The surface that the binder covered on its target, a DUF3244 domain-containing protein from Bacteroides, was a patch of β-strands and adjoining loops, where aromatic and aliphatic side chains lay among several aspartates. The binder was an antibody Fv.

Target sequence: MKTTFLLSLLFALFSLNICAEQMVFVKQINLKKSLKGKGQQQPGTRSLEPLDVFAYFNPDAAALSINLDCVYTDVTVSVKSILTGETIQSELYFTPTDIFVNMSGVENGKYLLEISFGETLLSGEFSIE

Starting design: VH: QVQLQESGPGLVKPSETLSLTCTVSGFPVSYRYWHWVRQAPGKGLEWLGVITFGRTTTYNTPFTSRLTISVDTSKNQFSLKLSSVTAADTAVYYCARQYQKALGHWGQGTLVTVSS VL: EIVLTQSPDFQSVTPKEKVTITCRASQSVLLLLHWYQQKPDQSPKLLIKHIETLESGIPSRFSGSGSGTDFTLTINSLEAEDAATYYCQQSNSYPWTFGQGTKLEIK

Predicted starting complex, target first:
Amino acid sequence: MKTTFLLSLLFALFSLNICAEQMVFVKQINLKKSLKGKGQQQPGTRSLEPLDVFAYFNPDAAALSINLDCVYTDVTVSVKSILTGETIQSELYFTPTDIFVNMSGVENGKYLLEISFGETLLSGEFSIE
Amino acid sequence: QVQLQESGPGLVKPSETLSLTCTVSGFPVSYRYWHWVRQAPGKGLEWLGVITFGRTTTYNTPFTSRLTISVDTSKNQFSLKLSSVTAADTAVYYCARQYQKALGHWGQGTLVTVSS
Amino acid sequence: EIVLTQSPDFQSVTPKEKVTITCRASQSVLLLLHWYQQKPDQSPKLLIKHIETLESGIPSRFSGSGSGTDFTLTINSLEAEDAATYYCQQSNSYPWTFGQGTKLEIK
Repeated sequence: MKTTFLLSLLFALFSLNICAEQMVFVKQINLKKSLKGKGQQQPGTRSLEPLDVFAYFNPDAAALSINLDCVYTDVTVSVKSILTGETIQSELYFTPTDIFVNMSGVENGKYLLEISFGETLLSGEFSIE
Repeated sequence: QVQLQESGPGLVKPSETLSLTCTVSGFPVSYRYWHWVRQAPGKGLEWLGVITFGRTTTYNTPFTSRLTISVDTSKNQFSLKLSSVTAADTAVYYCARQYQKALGHWGQGTLVTVSS
Repeated sequence: EIVLTQSPDFQSVTPKEKVTITCRASQSVLLLLHWYQQKPDQSPKLLIKHIETLESGIPSRFSGSGSGTDFTLTINSLEAEDAATYYCQQSNSYPWTFGQGTKLEIK
């Protein structure tokens, strides 16, 4: 009697734990576009146009995903610590489509993702928590 | 403004090749990912495949032996060929443009009937 | 292959009510879950990309939520023009897949 109730409760609690452990909150990194170079002279950049690049951090995989919709021959992806300014890693990709950046072993903190190609620099902050 | 329009024969005989073309206006076909999706009458959407940057293709598993997606940059078109068709291939065929891993622009669709 | 299962298959609802449509993925699709609206005899239309991002021109009564494998499309105050079939779609892995659809009718 009491044992059957406890077993049913344990099964229900176990089921909830399994479901909760499978839920992953992943958020898009808010990429902002700028031009490489000093003395920005392009006033009124039409920044309302959709970006050809989409990025997010997956905390369960400890990885960045960067998806490109257009052809870029040389794409540099860099991750920098916001606190220290240290470059955690920087990689050049030749004509990439999807980019996967392993962040395993990187300490908790705030980071700056930078993606550069041609005269364009995209940057956005993300957190490892 | 990007527009996509499917064209091709509306009737195809069994065992023949279904051939469709998507004409793209307002954007170069060689700069993005281009998809084909179909919908059998009264049924849901079925992804067929994609051509990436005008060259690389990926096809849905059941179609790997029958499906060819190609690009003609001079006409700003991409095309679908599906060989050895049966009545099960009767559907509305859509072309679509990828944006940030979603399908943001769709053609109007064209019905292809496979019948003797 | 990632299977997307929508619920319900069909729903008849009263105008101005809140409507909820669910989509469950057989494995994680991360942020790469999108919602489409298809009215009779029309092409599908992208409503929401990346779980919650409304496309330009989509009314604010539409919203998306969820994570990983469980996702929801919400219409907060249903309008007559919202009668359509709704599809979820994942682009996390090839082949890309759609849910079976949810047909929404107005009472």

Binder residues are prefixed VH or VL and numbered sequentially along each chain; residues without a prefix belong to the target. All structures and outcomes came from computational prediction, and none was measured in an experiment. Each mutant was built on and compared with the best design so far, called the reference, which was initially the starting design.

The first mutant combined VH Y99→R in CDR-H3 with VL L32→V in CDR-L1. The tyrosine had rested on P50, and the leucine on the strand residue F54. The pair was predicted to bind much more weakly. No reliable pose emerged, so the new contacts were unknown. A charge beside proline or a shorter side chain beside phenylalanine could each have spoiled nonpolar packing.

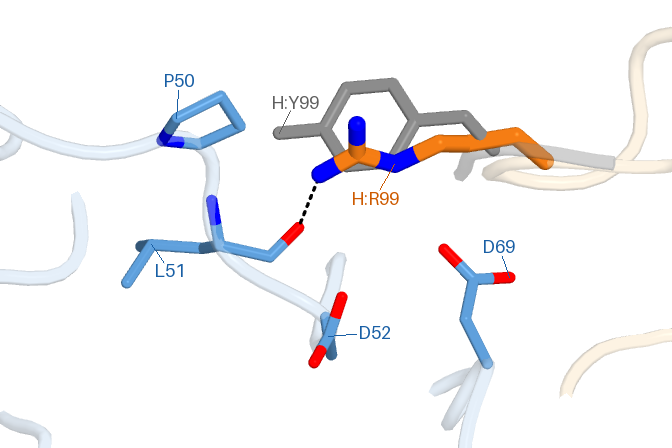
VH Y99→R is shown with P50, L51, D52 and D69, with the old side chain in gray, the new one in orange and target residues in blue. Dashes in these pictures mark polar contacts in a single prediction; the discussion ignores those that don't recur across predictions.

VH Y99→H was next combined with VL L30→K, VL H50→V and VL N92→S. The first three original residues had touched P50, V26 and F54, respectively, while the CDR-L3 asparagine had no consistent partner. The result was a large predicted loss. The Fv could not be placed with confidence, and although several packing contacts were at stake, no single mutation could be blamed.

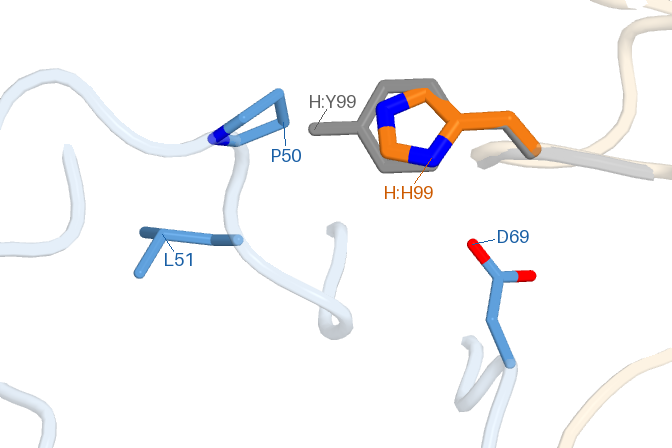
VH Y99→H is overlaid on the reference pose near P50, L51 and D69.

Another mutant carried VH Y31→I, VH F53→I, VH Y99→M and VL H50→V. VH Y31 had grazed the D69–V71 loop, VH F53 had lain against that loop and T97, and the other two had met P50 and F54. These mutations were expected to hurt binding severely. The complex was too uncertain to interpret, but replacing four rings at once may have removed flat surfaces that seated the Fv.

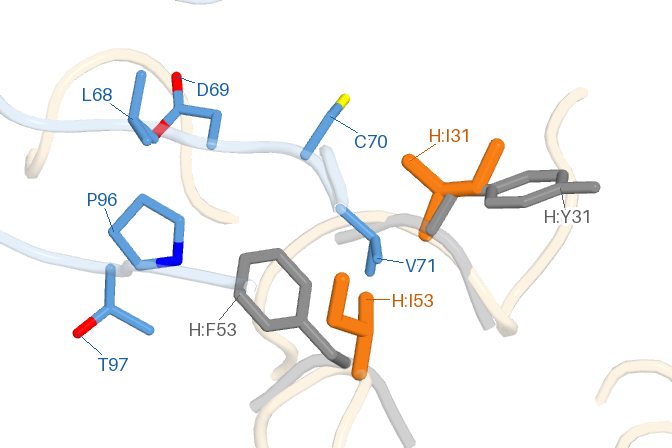
VH F53→I and VH Y31→I are overlaid on the reference pose beside L68–V71, P96 and T97.

VH Q100→W altered a CDR-H3 glutamine that hydrogen-bonded to the backbone of L51 and V53, leaned on F54 and bonded to D69 through its own main chain. The mutation was predicted to impair binding. It yielded no dependable pose; plausibly, the bulky indole could not reproduce the bonds of a slender amide.

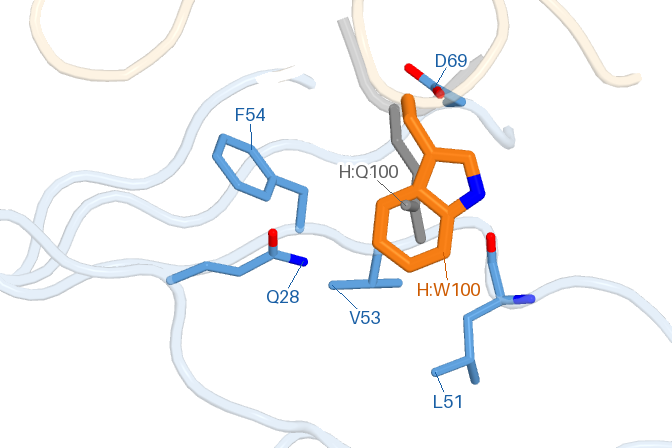
VH Q100→W is shown among Q28, L51, V53, F54 and D69.

In CDR-H2, VH F53→V replaced the ring that covered D69, C70, V71 and T97. Predicted binding was essentially unchanged, and the starting design remained the reference. Valine reached only V71, and VH R32 lost its salt bridge to D69. The broader contact of the phenyl ring apparently contributed little net benefit in this setting.

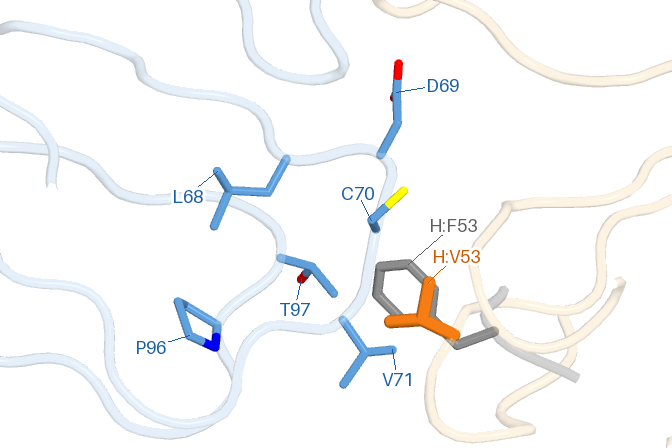
VH F53→V is shown with L68–V71, P96 and T97.

VH Q98→N shortened by one methylene a CDR-H3 side chain that had only brushed D69. This mutant was predicted to bind much more tightly and became the reference. The asparagine formed a hydrogen bond with D69, and VH Y31 gained a main-chain hydrogen bond to the backbone of V71. The shorter amide probably met the carboxylate at a better distance, perhaps also letting CDR-H1 settle against the same target loop.

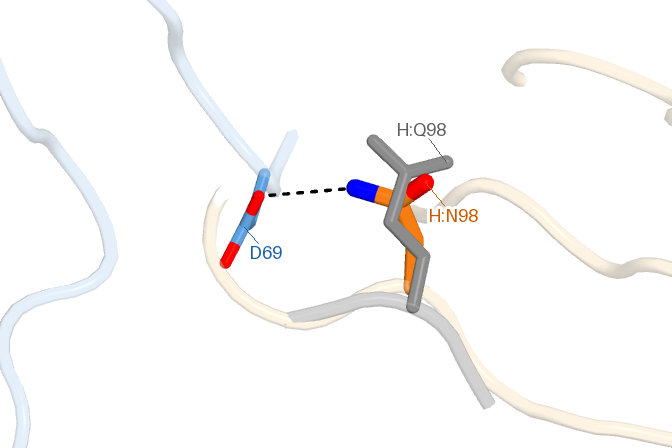
VH Q98→N is shown beside D69.

VH S30→I in CDR-H1 was paired with VL T53→G in CDR-L2, replacing residues in marginal contact with V71 and Q28, respectively. The outcome was a predicted loss. Neither new residue engaged the target consistently, although VL H50 gained a hydrogen bond to Q28. The contacts did not readily explain the result.

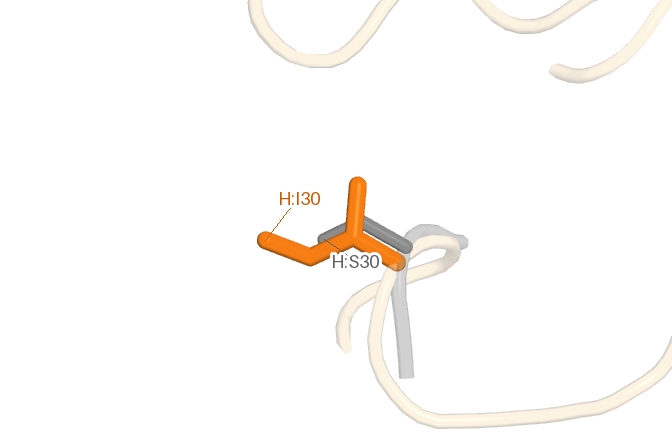
VH S30→I is shown, with no target residue near enough to be drawn.

VH Y33→M and VH F53→Y changed two aromatic residues, the first lying against D69 and T97 and the second against C70, V71 and T97. Together they were predicted to improve binding, and both entered the reference. Methionine touched only D69. The new tyrosine kept the packing of the phenylalanine and added hydrogen bonds to the backbone of C70 and P96. Its hydroxyl may thus have tied the ring to two target loops, though a contribution from the methionine could not be excluded.

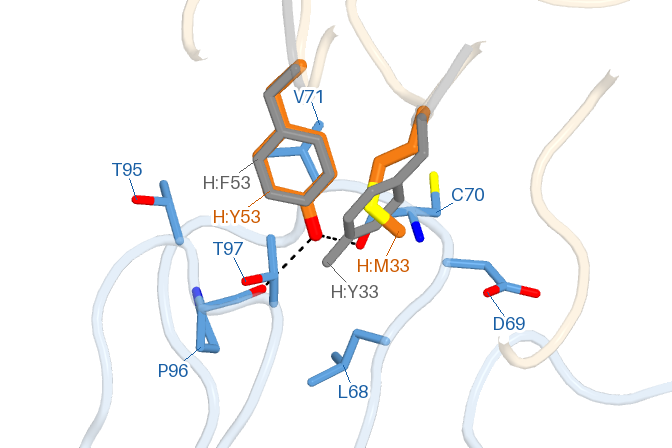
VH F53→Y and VH Y33→M are shown with L68–V71 and T95–T97.

The next mutant joined VH R32→Y to VL L31→N. The arginine had formed a salt bridge with D52 and touched C70, while the leucine had nestled among V26, K27, Q28, F54 and Y56. The combination was expected to hurt. Tyrosine retained only C70 and asparagine only V26, while VH M33 lost contact with D69 and VL L30 with Y56. VH R97 took up a salt bridge with D52, which apparently did not compensate. A small polar amide seemed poorly suited to the largely nonpolar patch under CDR-L1, but its effect was not isolated.

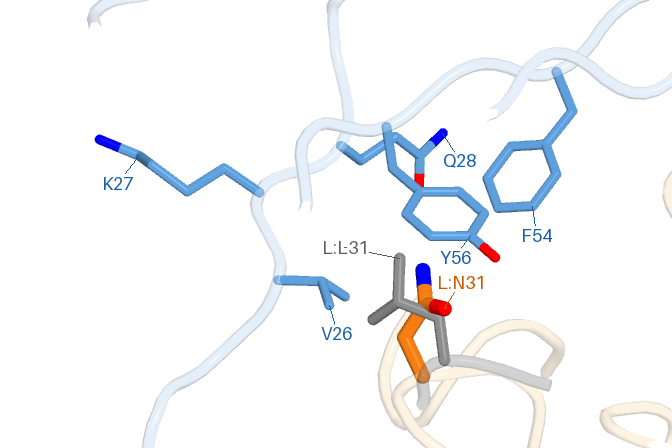
VL L31→N is shown among V26, K27, Q28, F54 and Y56.

VH M33→N and the reversion VH N98→Q were introduced with VL L30→D and VL L31→I. Both VH residues had engaged D69, VL L30 had rested on Y56, and VL L31 had spanned V26–Q28, F54 and Y56. A large predicted loss followed. VH N33 had no stable partner, VH Q98 scarcely reached D69, and VH R32 left C70. VL D30 still touched Y56, and VL I31 kept V26 and Y56. Given the earlier effect of asparagine alone at VH 98, losing its hydrogen bond was a likely contributor.

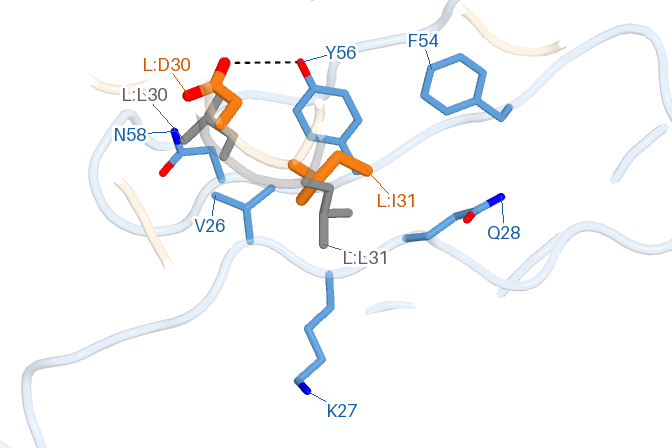
VL L31→I and VL L30→D are shown with V26–Q28, F54, Y56 and N58.

VL L31→I was then made alone, changing the branching of the side chain that lay across V26–Q28, F54 and Y56. It was predicted to be neutral, and the reference kept leucine. Isoleucine held V26, Q28 and Y56 but gave up K27 and F54. Either aliphatic isomer seemed adequate, suggesting that the preceding loss depended on the other mutations.

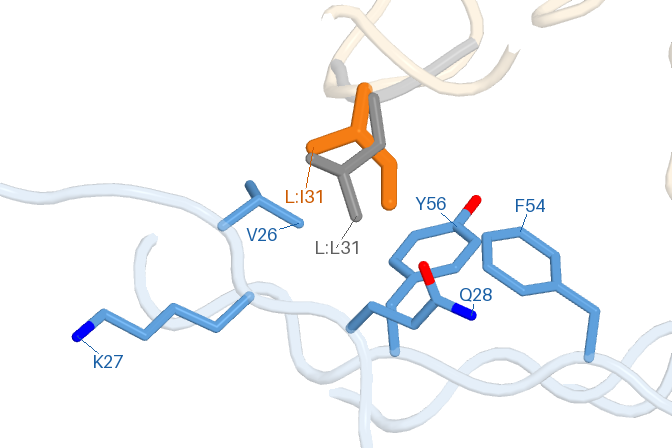
VL L31→I is shown against V26, K27, Q28, F54 and Y56.

In CDR-H1, VH Y31→D accompanied VH R32→K. The tyrosine had packed against V71 and shared a backbone hydrogen bond with it, and the arginine had engaged D52 and C70. Predicted binding stayed about the same, and neither mutation was retained. All of these contacts survived, presumably because a main-chain bond needs no particular side chain and lysine still offered D52 a positive charge.

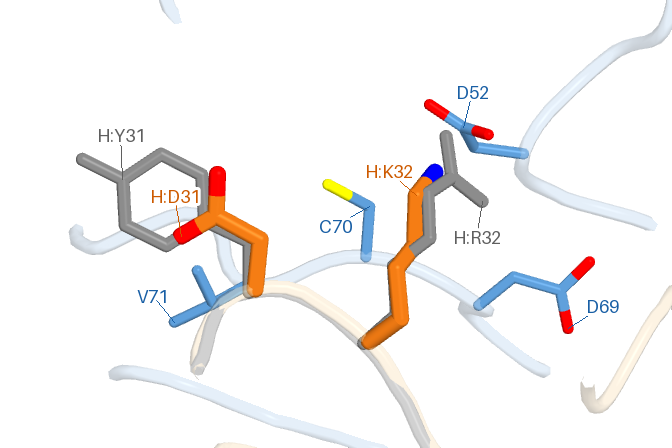
VH Y31→D and VH R32→K are shown with D52, D69, C70 and V71.

VH K101→T replaced the CDR-H3 lysine that lay along N67 and formed a salt bridge with D98, both strand residues. This single mutation was predicted to impair binding greatly. No trustworthy pose was obtained, but threonine has neither the reach nor the charge of lysine, which suggested that the pairing with D98 was a principal anchor.

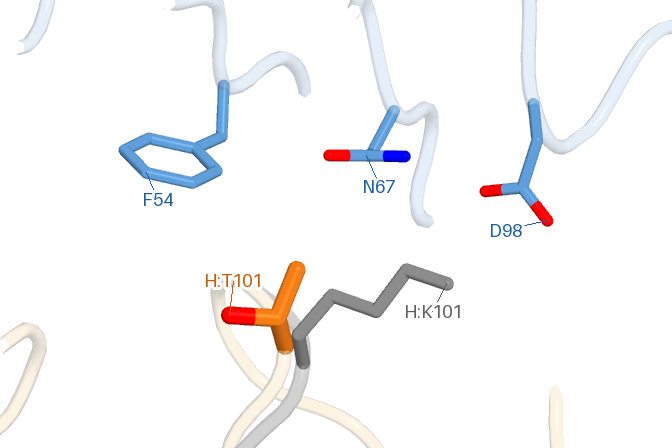
VH K101→T is overlaid on the reference pose near F54, N67 and D98.

VH Q100→Y was combined with VL L30→Y. The glutamine had bonded to the L51 backbone, touched F54 and made a main-chain bond to D69; the leucine had contacted Y56. The mutant was predicted to bind far more weakly. VH Y100 nevertheless kept those interactions and added packing against L51 and V53, while VL Y30 met N58 instead of Y56 and VL L31 lost K27. The contacts hardly accounted for so large an effect, though either ring might have strained the fit.

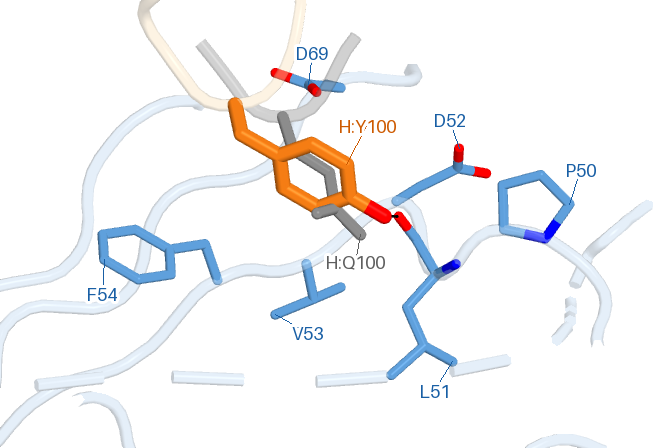
VH Q100→Y is shown with P50–F54 and D69.

VH P28→I, VH Y31→E, VH G54→L and VL L31→I were made together. The proline and glycine had lacked lasting target contacts, the tyrosine had held V71, and the leucine had covered V26–Q28, F54 and Y56. The set gave a predicted gain and became the reference. VH L54 now reached T97, and its neighbor VH Y53 added packing against D69 and P96. VH E31 preserved both interactions with V71, VL I31 lost only K27, and VH I28 had no steady partner. Fuller packing by CDR-H2 was a plausible cause, although no mutant tested it separately.

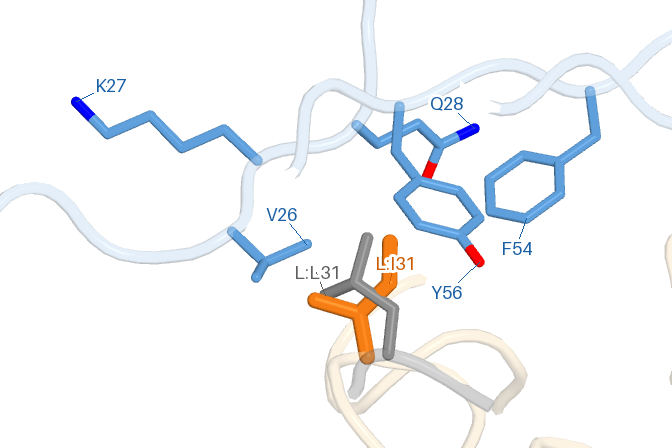
VL L31→I is shown with V26–Q28, F54 and Y56.

VH E31→G removed the side chain from the residue that both packed against V71 and bonded to its backbone. The mutation was expected to hurt binding. The backbone bond persisted, but the packing disappeared. Since tyrosine, aspartate and glutamate had all supplied that contact, the position probably benefited from simply having a side chain, and glycine may also have loosened the loop.

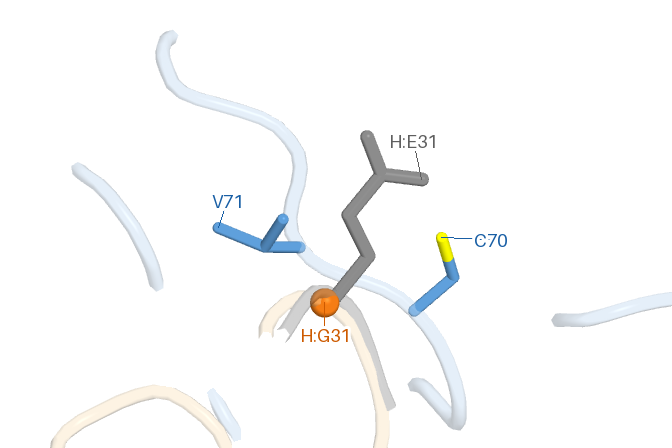
VH E31→G is shown beside C70 and V71.

VH Y53→I was paired with VH Q100→V. The tyrosine had covered D69–V71, P96 and T97 and bonded to the P96 backbone, while the glutamine had engaged L51, F54 and D69. The predicted loss was large. Isoleucine touched only C70 and V71. Valine lay against D52, V53 and F54 and kept the main-chain bond to D69, but made none to L51. In addition, VH E31 lost its bond to V71, VH M33 its contact with D69, and VH L54 its contact with T97. Neither new side chain could donate a hydrogen bond, which may have unsettled all three VH loops.

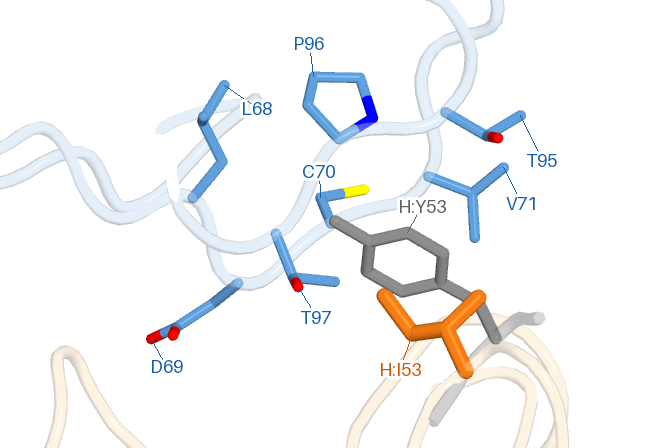
VH Y53→I is shown with L68–V71 and T95–T97.

The best design overall carried VH P28→I, VH Y31→E, VH Y33→M, VH F53→Y, VH G54→L, VH Q98→N and VL L31→I. It was predicted to bind much more tightly than the starting design, and its interface was modelled with confidence.

Final design: VH: QVQLQESGPGLVKPSETLSLTCTVSGFIVSERMWHWVRQAPGKGLEWLGVITYLRTTTYNTPFTSRLTISVDTSKNQFSLKLSSVTAADTAVYYCARNYQKALGHWGQGTLVTVSS VL: EIVLTQSPDFQSVTPKEKVTITCRASQSVLILLHWYQQKPDQSPKLLIKHIETLESGIPSRFSGSGSGTDFTLTINSLEAEDAATYYCQQSNSYPWTFGQGTKLEIK

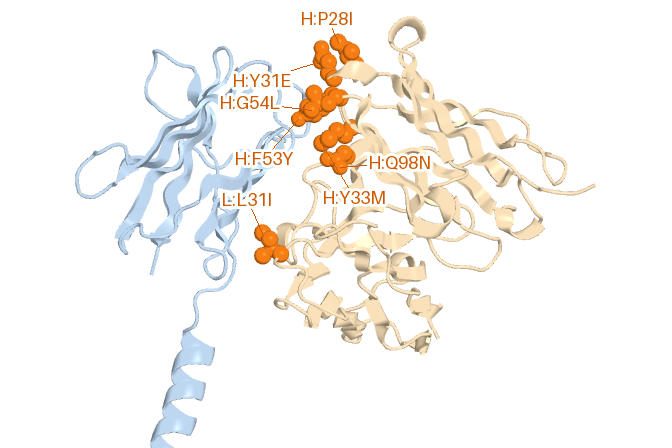
The whole final complex is shown with the target in pale blue, the binder in pale orange and the side chains that differ from the start as orange spheres.

Taken together, the predictions favored a binder with precisely placed polar groups in CDR-H3. The clearest evidence, from single mutations, supported asparagine at VH 98 to bond with D69, lysine at VH 101 to pair with D98, and glutamine at VH 100 to reach the L51 backbone. Combined mutations supported tyrosine at VH 53, bridging the loops that bear C70 and P96, along with methionine at VH 33 on D69 and leucine at VH 54 on T97. CDR-H1 appeared more permissive, accepting varied side chains at VH 31 against V71 and either arginine or lysine at VH 32 opposite D52. On the VL side, the preferred designs kept aliphatic residues at VL 30–32 over V26, F54 and Y56.

The predictions disfavored threonine in place of the VH 101 lysine, glycine at VH 31, and aromatic or branched nonpolar residues at VH 100. Mutants that put polar residues at VL 30 or VL 31, or replaced VH Y99 on P50 or VL H50 on F54, also fared poorly, though always alongside other mutations. On this surface, a well-placed hydrogen bond or charge generally appeared to be worth more than added bulk.